Substitutions in an antibody Fv against a bacterial SinR family protein

The target, a bacterial SinR family protein (residues unprefixed): MMTTYIVTFEVNDDFKKNQLKEKLKQYSGYCPIHDNCWAVISDQSASQIRDFLSKDLPASERIFVIRSGIEAAWTNPYSTNNSEWLKERL

The starting Fv (heavy chain H: and light chain L:, each numbered sequentially): VH: EVQLVESGGGLVQPGGSLRLSCAASGFNFYGQTITWVRQAPGKGLEWVSVIGQYGEIYYADSVKGRFTISRHNSKNTLFLQMNSLRAEDTAVYYCARVVSLDDSHVWGQGTTVTVSS VL: DIQMTQSPSSLSASVGDRVTITCRASQSIGNDLNWYQQKPGKAPKLLIFASSFLFTGAPSRFSGSGSGTDFTLTISSLQPEDFATYYCQQDIIQFQYTFGQGTKLEIK

Predicted structure:
């Protein structure tokens, strides 16, 4: 079953951070909420997603993955399409 | 070596149909996000359709309702069924993995579709 | 929808010149901008991703900068093989991978 996850991260190495963002784009469903927070759709568990995203990162960097709940709110989405995506998937 | 090879292009009259194929080698095609991008003669690149890791499908507004993307896992092949073709669909059609990671970014050579009376 | 506008649409330059091409997004896209090079009859090649990171195999004379809405591709010393068409492309919105209209770089 495909489920929406929220992924937040604090990655100090700019090259590694942008590689992480490219990994997030490999998901068939993804939506940037802001530079350090993305939504993705996956049938994997939160820990599987964390392991995939973190395997090439220094251990000092931070990643948090949580399955989305039943309520969400946001401001200043990047586009109307991103806002509609979030309404549908969160 | 990872390769994508398009085929199935040709000359067709307006209102006609064509089916494009994209064959992958050097990697397992299913479970990958693959994209069709087209380029009209003398024009820029235009995103057409995508099929994602879990079968999620999107189309550009210009082709929605006329084109259908599908995947045949046993043949390691992606298809683009193009119906109700119009002159403005004339283009070179590429399939691609457009993820910007080092070994993941690959484009095919393109196949040409010409729609004219 | 996000619109990408490149400037100039074409330019002429000589080998050895410093060349600058700009791309403007109709709204902020952070640094989620890619630059492609395309030669006639060939598929596009990725040069720069995430605004400023050189893609594997791209020559070091290419560099990118910018964030938000204004982005620049620079070629520090133009080589004969650099005569091509260049495209910017945003990928912040899945399934709206909008390209700029292209900048054709020609030999002067």
């Amino acid at each position: 079953m495909m489920t929406t996850y929220i992924v937040t991260f604090e990655v100090n190495d700019d090259f590694k951070k942008n590689q992480l963002k490219e990994k997030l784009k490999q998901y068939s469903g993804y939506c940037p909420i802001h530079d350090n927070c993305w939504a993705v759709i996956s049938d994997q568990s939160a820990s599987q997603i964390r392991d995939f995203l973190s395997k090439d990162l220094p251990a000092s960097e931070r990643i948090f993955v949580i399955r989305s709940g039943i309520e969400a709110a946001w401001t200043n989405p990047y586009s109307t399409n991103n806002s509609e995506w979030l309404k549908e998937r969160l | 070596e990872v390769q994508l090879v398009e085929s199935g292009g040709g000359l067709v009259q307006p209102g006609g149909s064509l089916r494009l194929s994209c064959a992958a080698s050097g990697f397992n095609f299913y479970g990958q996000t693959i994209t069709w991008v087209r380029q009209a003669p003398g024009k820029g690149l235009e995103w057409v359709s995508v099929i994602g890791q879990y079968g999620e499908i999107y189309y550009a507004d210009s082709v929605k309702g006329r084109f259908t993307i599908s995947r045949h896992n046993s043949k390691n092949t992606l298809f683009l069924q193009m119906n109700s073709l119009r002159a403005e669909d004339t283009a070179v059609y590429y399939c691609a993995r457009v993820v910007s990671l080092d070994d993941s970014h690959v484009w095919g050579q393109g196949t040409t579709v010409t729609v004219s009376s | 929808d996000i619109q990408m506008t490149q400037s100039p649409s074409s330019l002429s330059a000589s080998v050895g010149d410093r060349v600058t091409i700009t791309c403007r997004a109709s709204q902020s896209i952070g640094n989620d901008l890619n630059w492609y090079q395309q030669k006639p009859g060939k598929a596009p090649k990725l040069l720069i991703f995430a605004s400023s990171f050189l893609f594997t195999g791209a020559p070091s004379r290419f560099s990118g900068s910018g964030s938000g809405t204004d982005f620049t591709l620079t070629i520090s010393s133009l080589q004969p093989e650099d005569f091509a068409t260049y495209y910017c492309q945003q990928d912040i919105i899945q399934f709206q991978y909008t390209f700029g209209q292209g900048t054709k770089l020609e030999i002067k």

Every structure and outcome here came from computational prediction, and none was measured.

1. Once H:E56K, H:V99A and H:L101I were made, the predicted interaction with the target was undermined. In the starting design, H:V99 had rested on Q26, H:L101 had lain against E22, K23 and Q26, and H:E56 had grazed S28, G29 and R89. The variant could not be placed reliably, so poorer packing by CDR-H3 and repulsion between lysine and R89 were only possibilities. The starting design remained the parent.

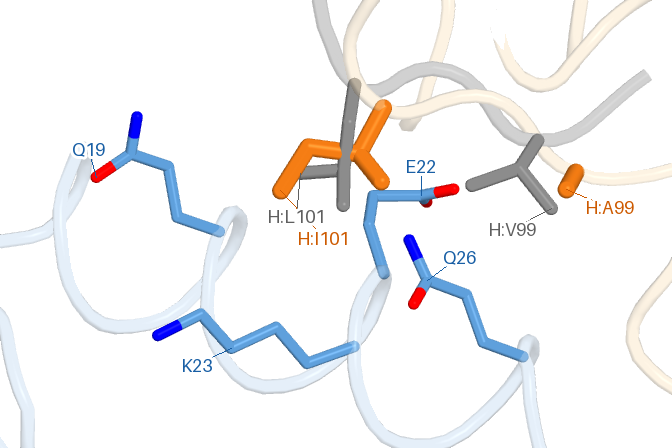
H:L101I and H:V99A near target Q19, E22, K23 and Q26, with old side chains gray, new ones orange and target residues blue. Each close-up shows one of several predicted models, with close polar atoms joined by dashes; a bond that most other predictions lack is treated as absent in the text.

2. The L:G30Y mutation boosted predicted affinity for the target. This CDR-L1 glycine had made no consistent contact, whereas the tyrosine lay against D35 and Y78, probably covering surface that glycine could not reach. Elsewhere, H:Q53 met S28 and L:F49 met N18, although some CDR-H3 packing and the hydrogen bond from L:N31 to N18 were lost. This variant became the parent.

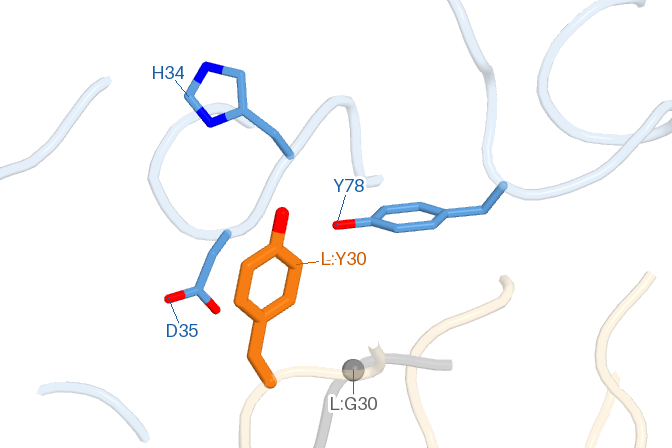
L:G30Y beside target H34, D35 and Y78.

3. For H:S100G with L:F53Y, the predicted binding verdict was much worse. H:S100 in CDR-H3 had only brushed E22, while L:F53 in CDR-L2 had rested on D14 and F15. Glycine may have made its loop too flexible, but there was no dependable model of the complex, and neither substitution could be singled out.

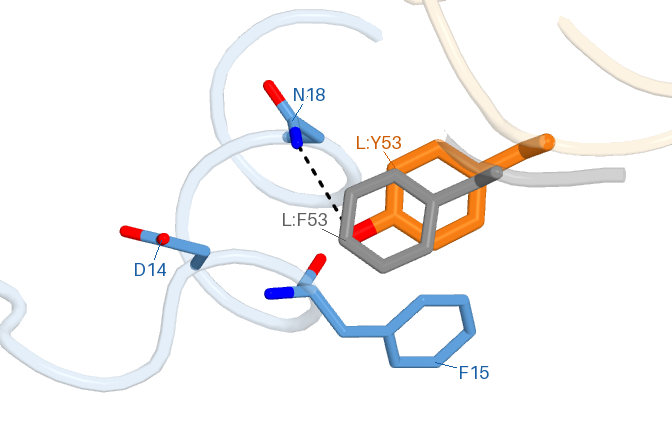
L:F53Y with target D14, F15 and N18.

4. Within CDR-H2, the H:Q53I change did not appreciably alter computed affinity. Glutamine had touched S28, and isoleucine touched Y27 as well. The extra nonpolar contact apparently offered little, and the parent was kept.

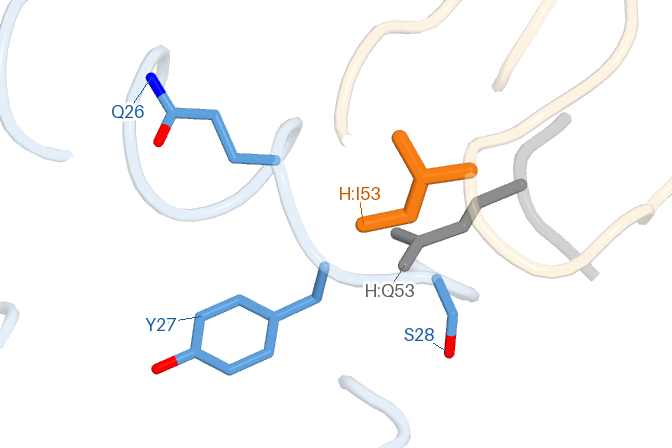
H:Q53I near target Q26, Y27 and S28.

5. Together, H:V99L, L:S28Q and L:I92V were expected to leave binding about as it was. At H:99, leucine reached K25 where valine had skimmed E22, while L:28 lost its faint contact with Y78. In CDR-L3, L:V92 sat against Y78 as isoleucine had, suggesting that a smaller hydrophobic side chain could serve there. None was carried forward.

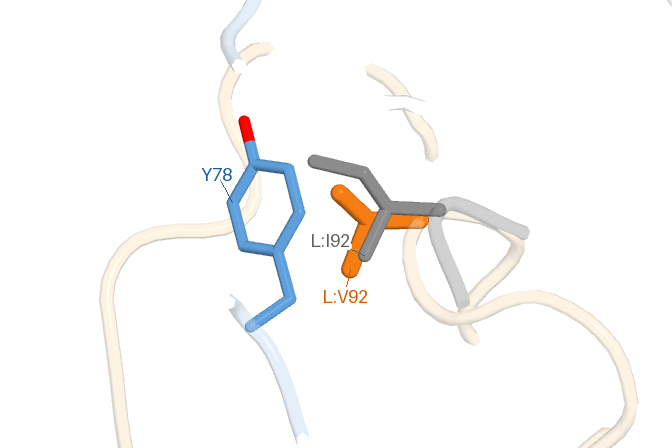
L:I92V beside target Y78.

6. With H:Q53T in place, the modelled interaction was preserved at about the parent's level. The shorter threonine gave up the contact with S28. Since neither adding nor removing contact here had mattered much, this side chain seemed to contribute little. Glutamine stayed.

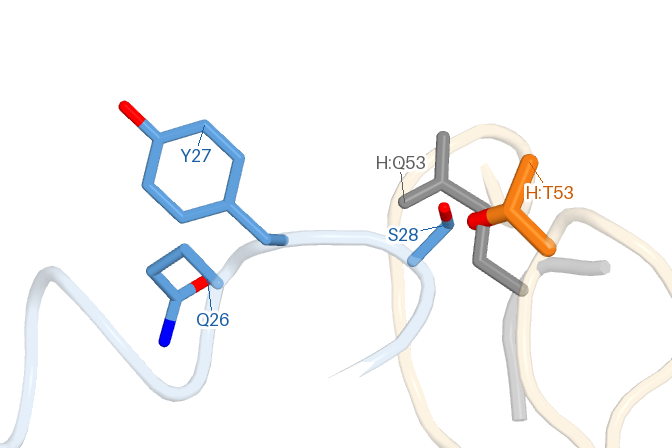
H:Q53T near target Q26, Y27 and S28.

7. The H:T33A and H:G52Y mutations raised predicted affinity. Neither position had held a steady contact, and H:A33 in CDR-H1 still did not. H:Y52 in CDR-H2, however, leaned against target Y30 and hydrogen-bonded to it, a pairing well suited to a ring bearing a hydroxyl. L:F95 also gained W85, while H:Q53 left S28. The tyrosine was the likelier contributor, though an indirect effect of the alanine remained possible. Both entered the parent.

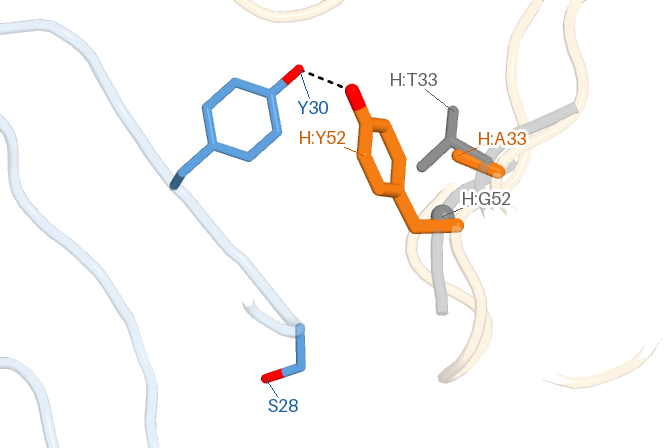
H:G52Y and H:T33A with target S28 and Y30.

8. The computed verdict on H:E56L, L:A50G and L:F53V was sharply worsened binding. In the parent, H:E56 had formed a salt bridge with R89, L:A50 had touched N18, and L:F53 had covered D14 and F15. No trustworthy arrangement emerged for the variant. Removing the charge while trimming both CDR-L2 side chains plausibly weakened separate parts of the interface at once.

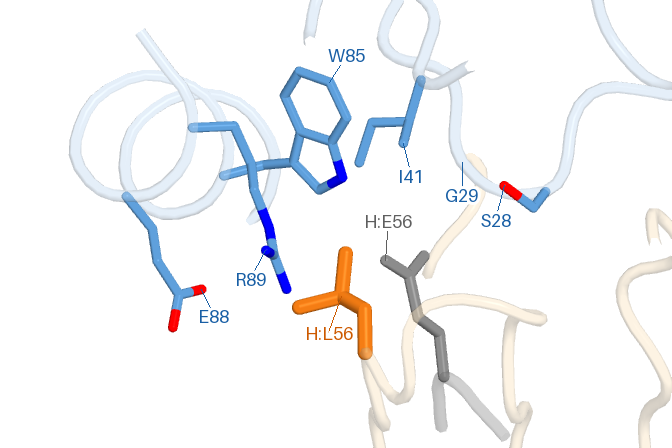
H:E56L among target S28, G29, W85 and R89.

9. Within the binder, the H:Y52D, H:Y58L and L:S28A changes greatly decreased predicted affinity. H:Y52 had supplied packing and a hydrogen bond to target Y30, whereas H:Y58 and L:S28 had merely grazed W85 and Y78, respectively. Losing the H:52 ring was therefore a natural suspect, but the variant's placement was too uncertain to confirm it.

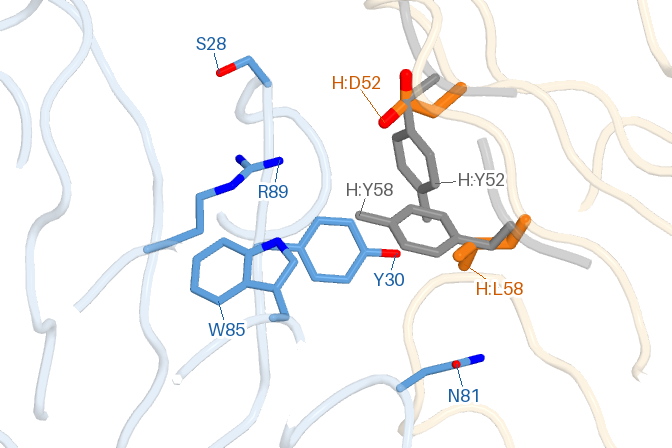
H:Y52D and H:Y58L near target Y30, N81 and W85.

10. H:Y52I with L:I92D was expected to weaken binding severely. An isoleucine side chain could not reproduce the hydrogen bond to target Y30, and aspartate put a charge where L:I92 had nestled against Y78. Either could have been costly, and the prediction settled on no reliable binding mode.

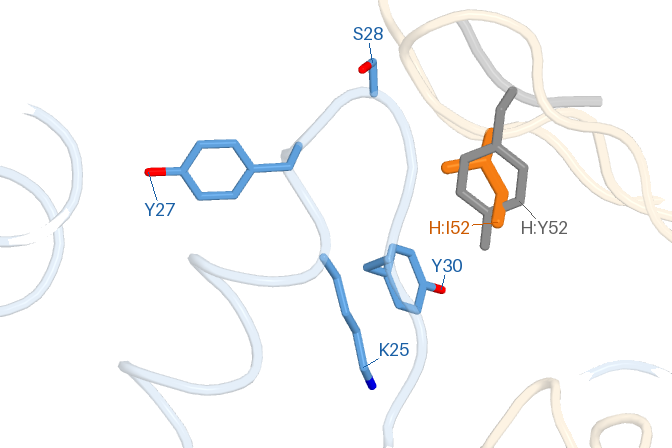
H:Y52I, with the variant laid onto the parent's pose, near target K25, Y27, S28 and Y30.

11. Once L:Y30V and L:F53I were made, the predicted interaction was badly undermined. Both positions still met the target: L:V30 kept D35 and added Y78, and L:I53 kept F15 while trading D14 for N18. Farther away, H:Y52 lost its packing and hydrogen bond with target Y30, although other contacts appeared, including a salt bridge from L:D32 to K25. Replacing the rings with smaller, branched side chains may have shifted how the whole Fv sat.

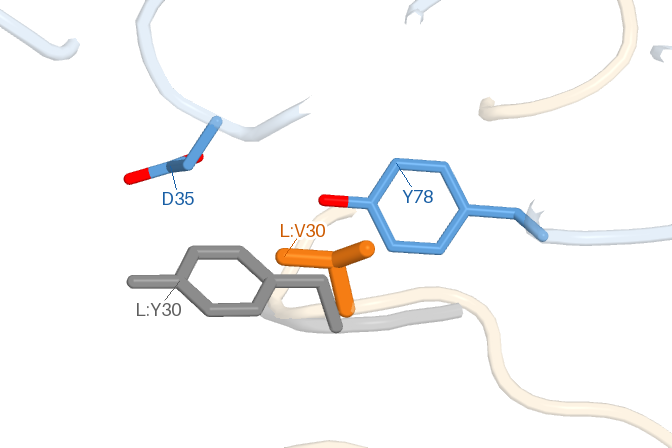
L:Y30V, with the parent laid onto the new pose, beside target D35 and Y78.

12. The H:Q53L, L:F53Y and L:I93T mutations boosted modelled affinity. H:53 lost only a glancing contact with Q26. L:Y53 left D14 but stayed against F15 and hydrogen-bonded to its backbone. In CDR-L3, where isoleucine had touched S79, L:T93 met Y78 and hydrogen-bonded to N82. Both light-chain substitutions thus added a hydroxyl while still providing packing. Elsewhere, H:E56 gained hydrogen bonds with the S28 backbone and W85, and H:Y58 also bonded to W85. The credit could not be divided, but L:F53Y was evidently tolerable here, which cast more suspicion on H:S100G in variant 3. All three passed into the parent.

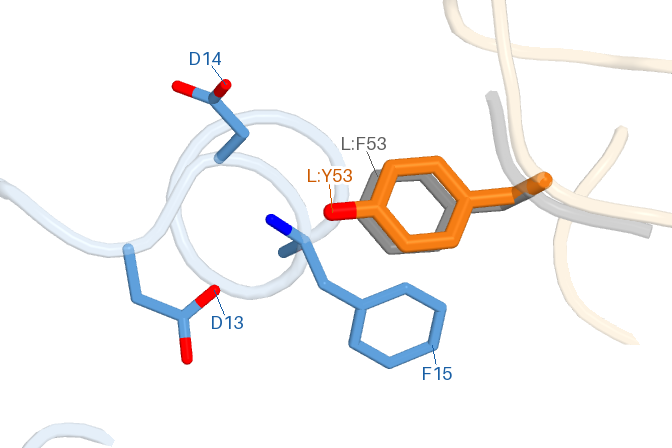
L:F53Y with target D13, D14 and F15.

13. For L:Q94A, the predicted verdict was far weaker binding. This CDR-L3 glutamine had lain against target Y30 and C31 and hydrogen-bonded to the Y30 backbone and to N82. Alanine managed only a bond from its own backbone to N82. Because the substitution came alone, the loss could be assigned to it, probably because a methyl group lacks the reach and the amide needed to engage the target's strand.

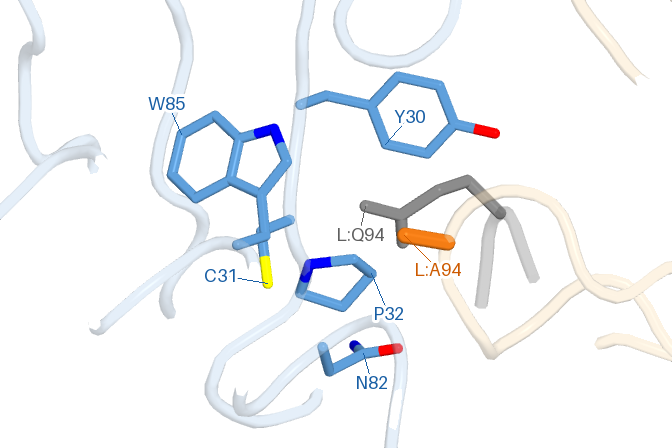
L:Q94A among target Y30, C31, P32, N82 and W85.

14. Within the heavy chain, the H:G31D and H:E56D changes decreased computed affinity. H:31 in CDR-H1 lost a marginal contact with Q26. H:D56 retained the salt bridge to R89, but not the backbone pairing with S28, the packing against G29 or the hydrogen bond to W85. This suggested that glutamate's length mattered along with its charge, although H:G31D may have shared the cost.

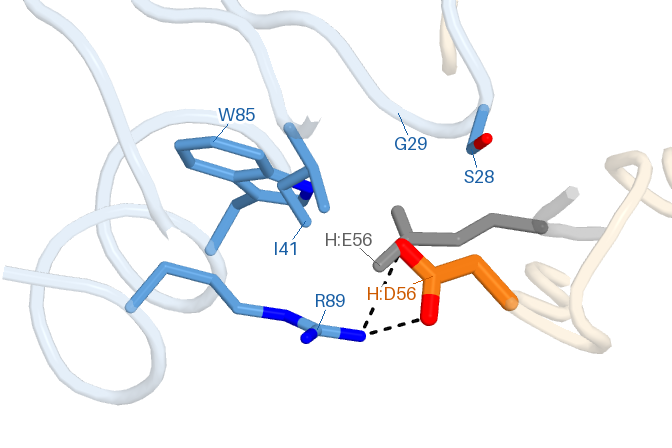
H:E56D near target S28, G29, W85 and R89.

15. H:Y54N with L:D32N was expected to weaken binding greatly. In CDR-H2, H:N54 settled against S28, which tyrosine had only brushed. In CDR-L1, L:D32 had formed a salt bridge with K21 while lying close to the like-charged D35, and the neutral asparagine scarcely reached either. The hydrogen bonds from H:Y52 to Y30 and from H:E56 to S28 also disappeared. The attraction to K21 may have been worth more than relief from D35.

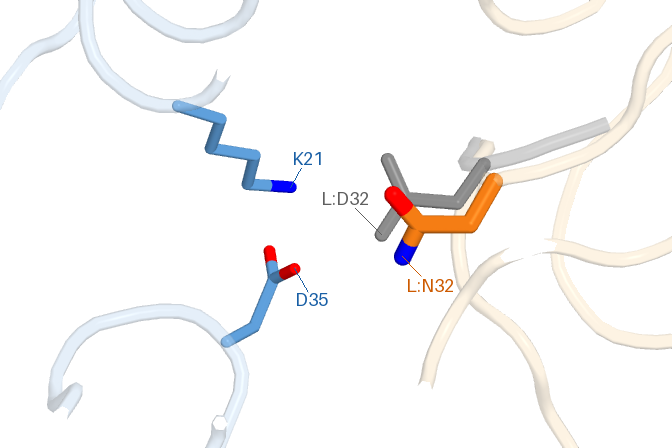
L:D32N with target K21 and D35.

16. Once H:E56K and L:F95E were introduced, the modelled interaction was severely undermined. The first put a positive charge where glutamate had paired with R89. The second put an acid where a CDR-L3 ring had rested on N81, N82 and W85. Both looked chemically ill suited, but without a credible structure their effects could only be inferred.

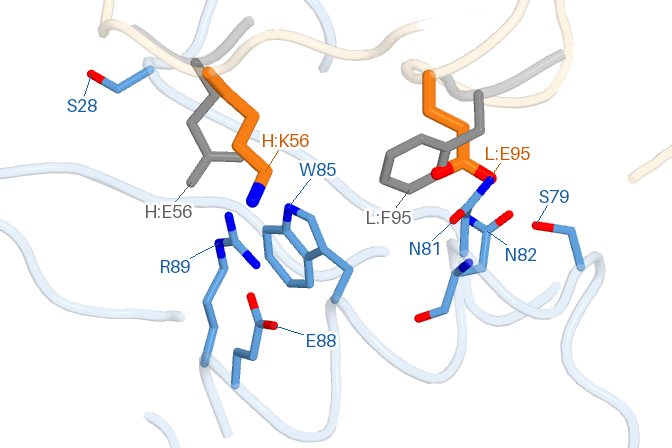
H:E56K and L:F95E, with the variant laid onto the parent's pose, near target N81, N82, W85 and R89.

17. The H:Y54N and H:V99I mutations compromised predicted affinity. H:N54 again sat against S28, and H:I99 skimmed E22 just as valine had, so the local contacts did not explain the decline. Elsewhere, H:E56 again lost its backbone pairing with S28, H:L101 left Q19, and L:Y97 lost its hydrogen bond to target Y30. The shared H:Y54N may have disturbed CDR-H2, and the steeper fall in variant 15 hinted at an added cost from L:D32N.

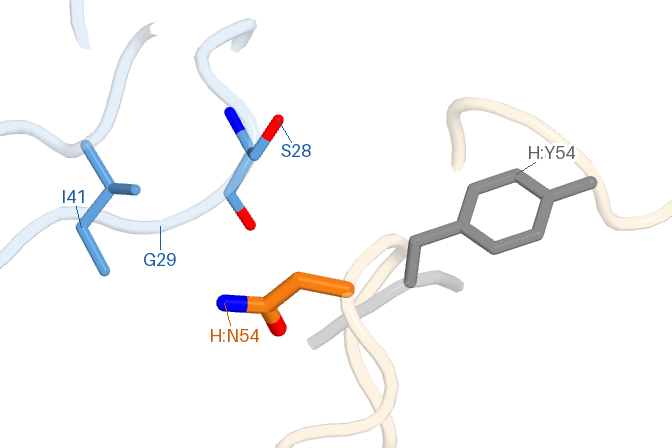
H:Y54N, with the parent laid onto the new pose, near target S28, G29 and I41.

18. The computed verdict on H:E56D, H:V99I and H:L101E was worsened binding. H:D56 held both R89 and W85 this time, but again lost S28 and G29. H:I99 stayed at the fringe. H:E101 gave up leucine's contact with Q19 and remained against E22, presumably an uncomfortable neighbour for another acid. Either acidic substitution could have accounted for the loss, and the parent was kept.

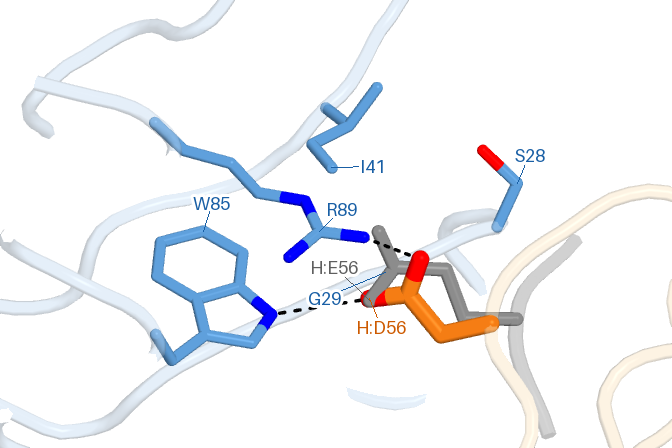
H:E56D among target S28, G29, I41, W85 and R89.

The best design overall was variant 12, carrying H:T33A, H:G52Y, H:Q53L, L:G30Y, L:F53Y and L:I93T. It was predicted to bind far better than the starting design, although its interface was modelled with only moderate confidence.

Its sequence: VH: EVQLVESGGGLVQPGGSLRLSCAASGFNFYGQAITWVRQAPGKGLEWVSVIYLYGEIYYADSVKGRFTISRHNSKNTLFLQMNSLRAEDTAVYYCARVVSLDDSHVWGQGTTVTVSS VL: DIQMTQSPSSLSASVGDRVTITCRASQSIYNDLNWYQQKPGKAPKLLIFASSYLFTGAPSRFSGSGSGTDFTLTISSLQPEDFATYYCQQDITQFQYTFGQGTKLEIK

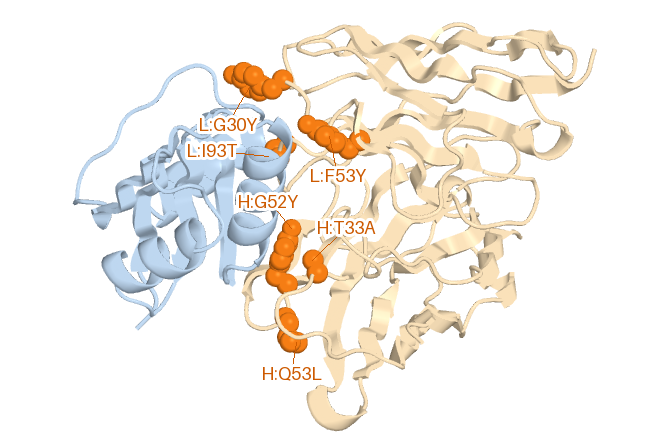
The whole final complex, with the target pale blue, the binder pale orange and side chains that differ from the start as orange spheres.

So what did this target want? The predictions favored side chains that combined packing with hydrogen bonding. The clearest case was glutamine at L:94, reaching target Y30, C31 and N82. Tyrosine at H:52 against Y30, tyrosine at L:53 against F15 and threonine at L:93 beside Y78 and N82 fitted the same pattern, though each arrived with other substitutions. Tyrosine at L:30, against D35 and Y78, helped on its own. The favored design also kept rings at H:58 and L:95 against W85, and hydrophobic side chains at L:92 against Y78 and at H:101 against Q19 and E22.

The predictions also favored acids facing the target's basic residues: aspartate at L:32 for K21, and glutamate at H:56 for R89, where the shorter aspartate kept the salt bridge but lost the neighbouring strand. L:D91 paired with K25 but was never varied. H:53 was the most forgiving position.

The changes to avoid, judged mostly from combined substitutions, were truncating L:Q94, replacing the interface rings with aliphatic or acidic side chains, and shortening, neutralizing or reversing the acid at H:56. Variants carrying L:D32N, H:Y54N or H:S100G were also predicted to bind less well, the last two a reminder that a residue making little contact may still help shape its loop.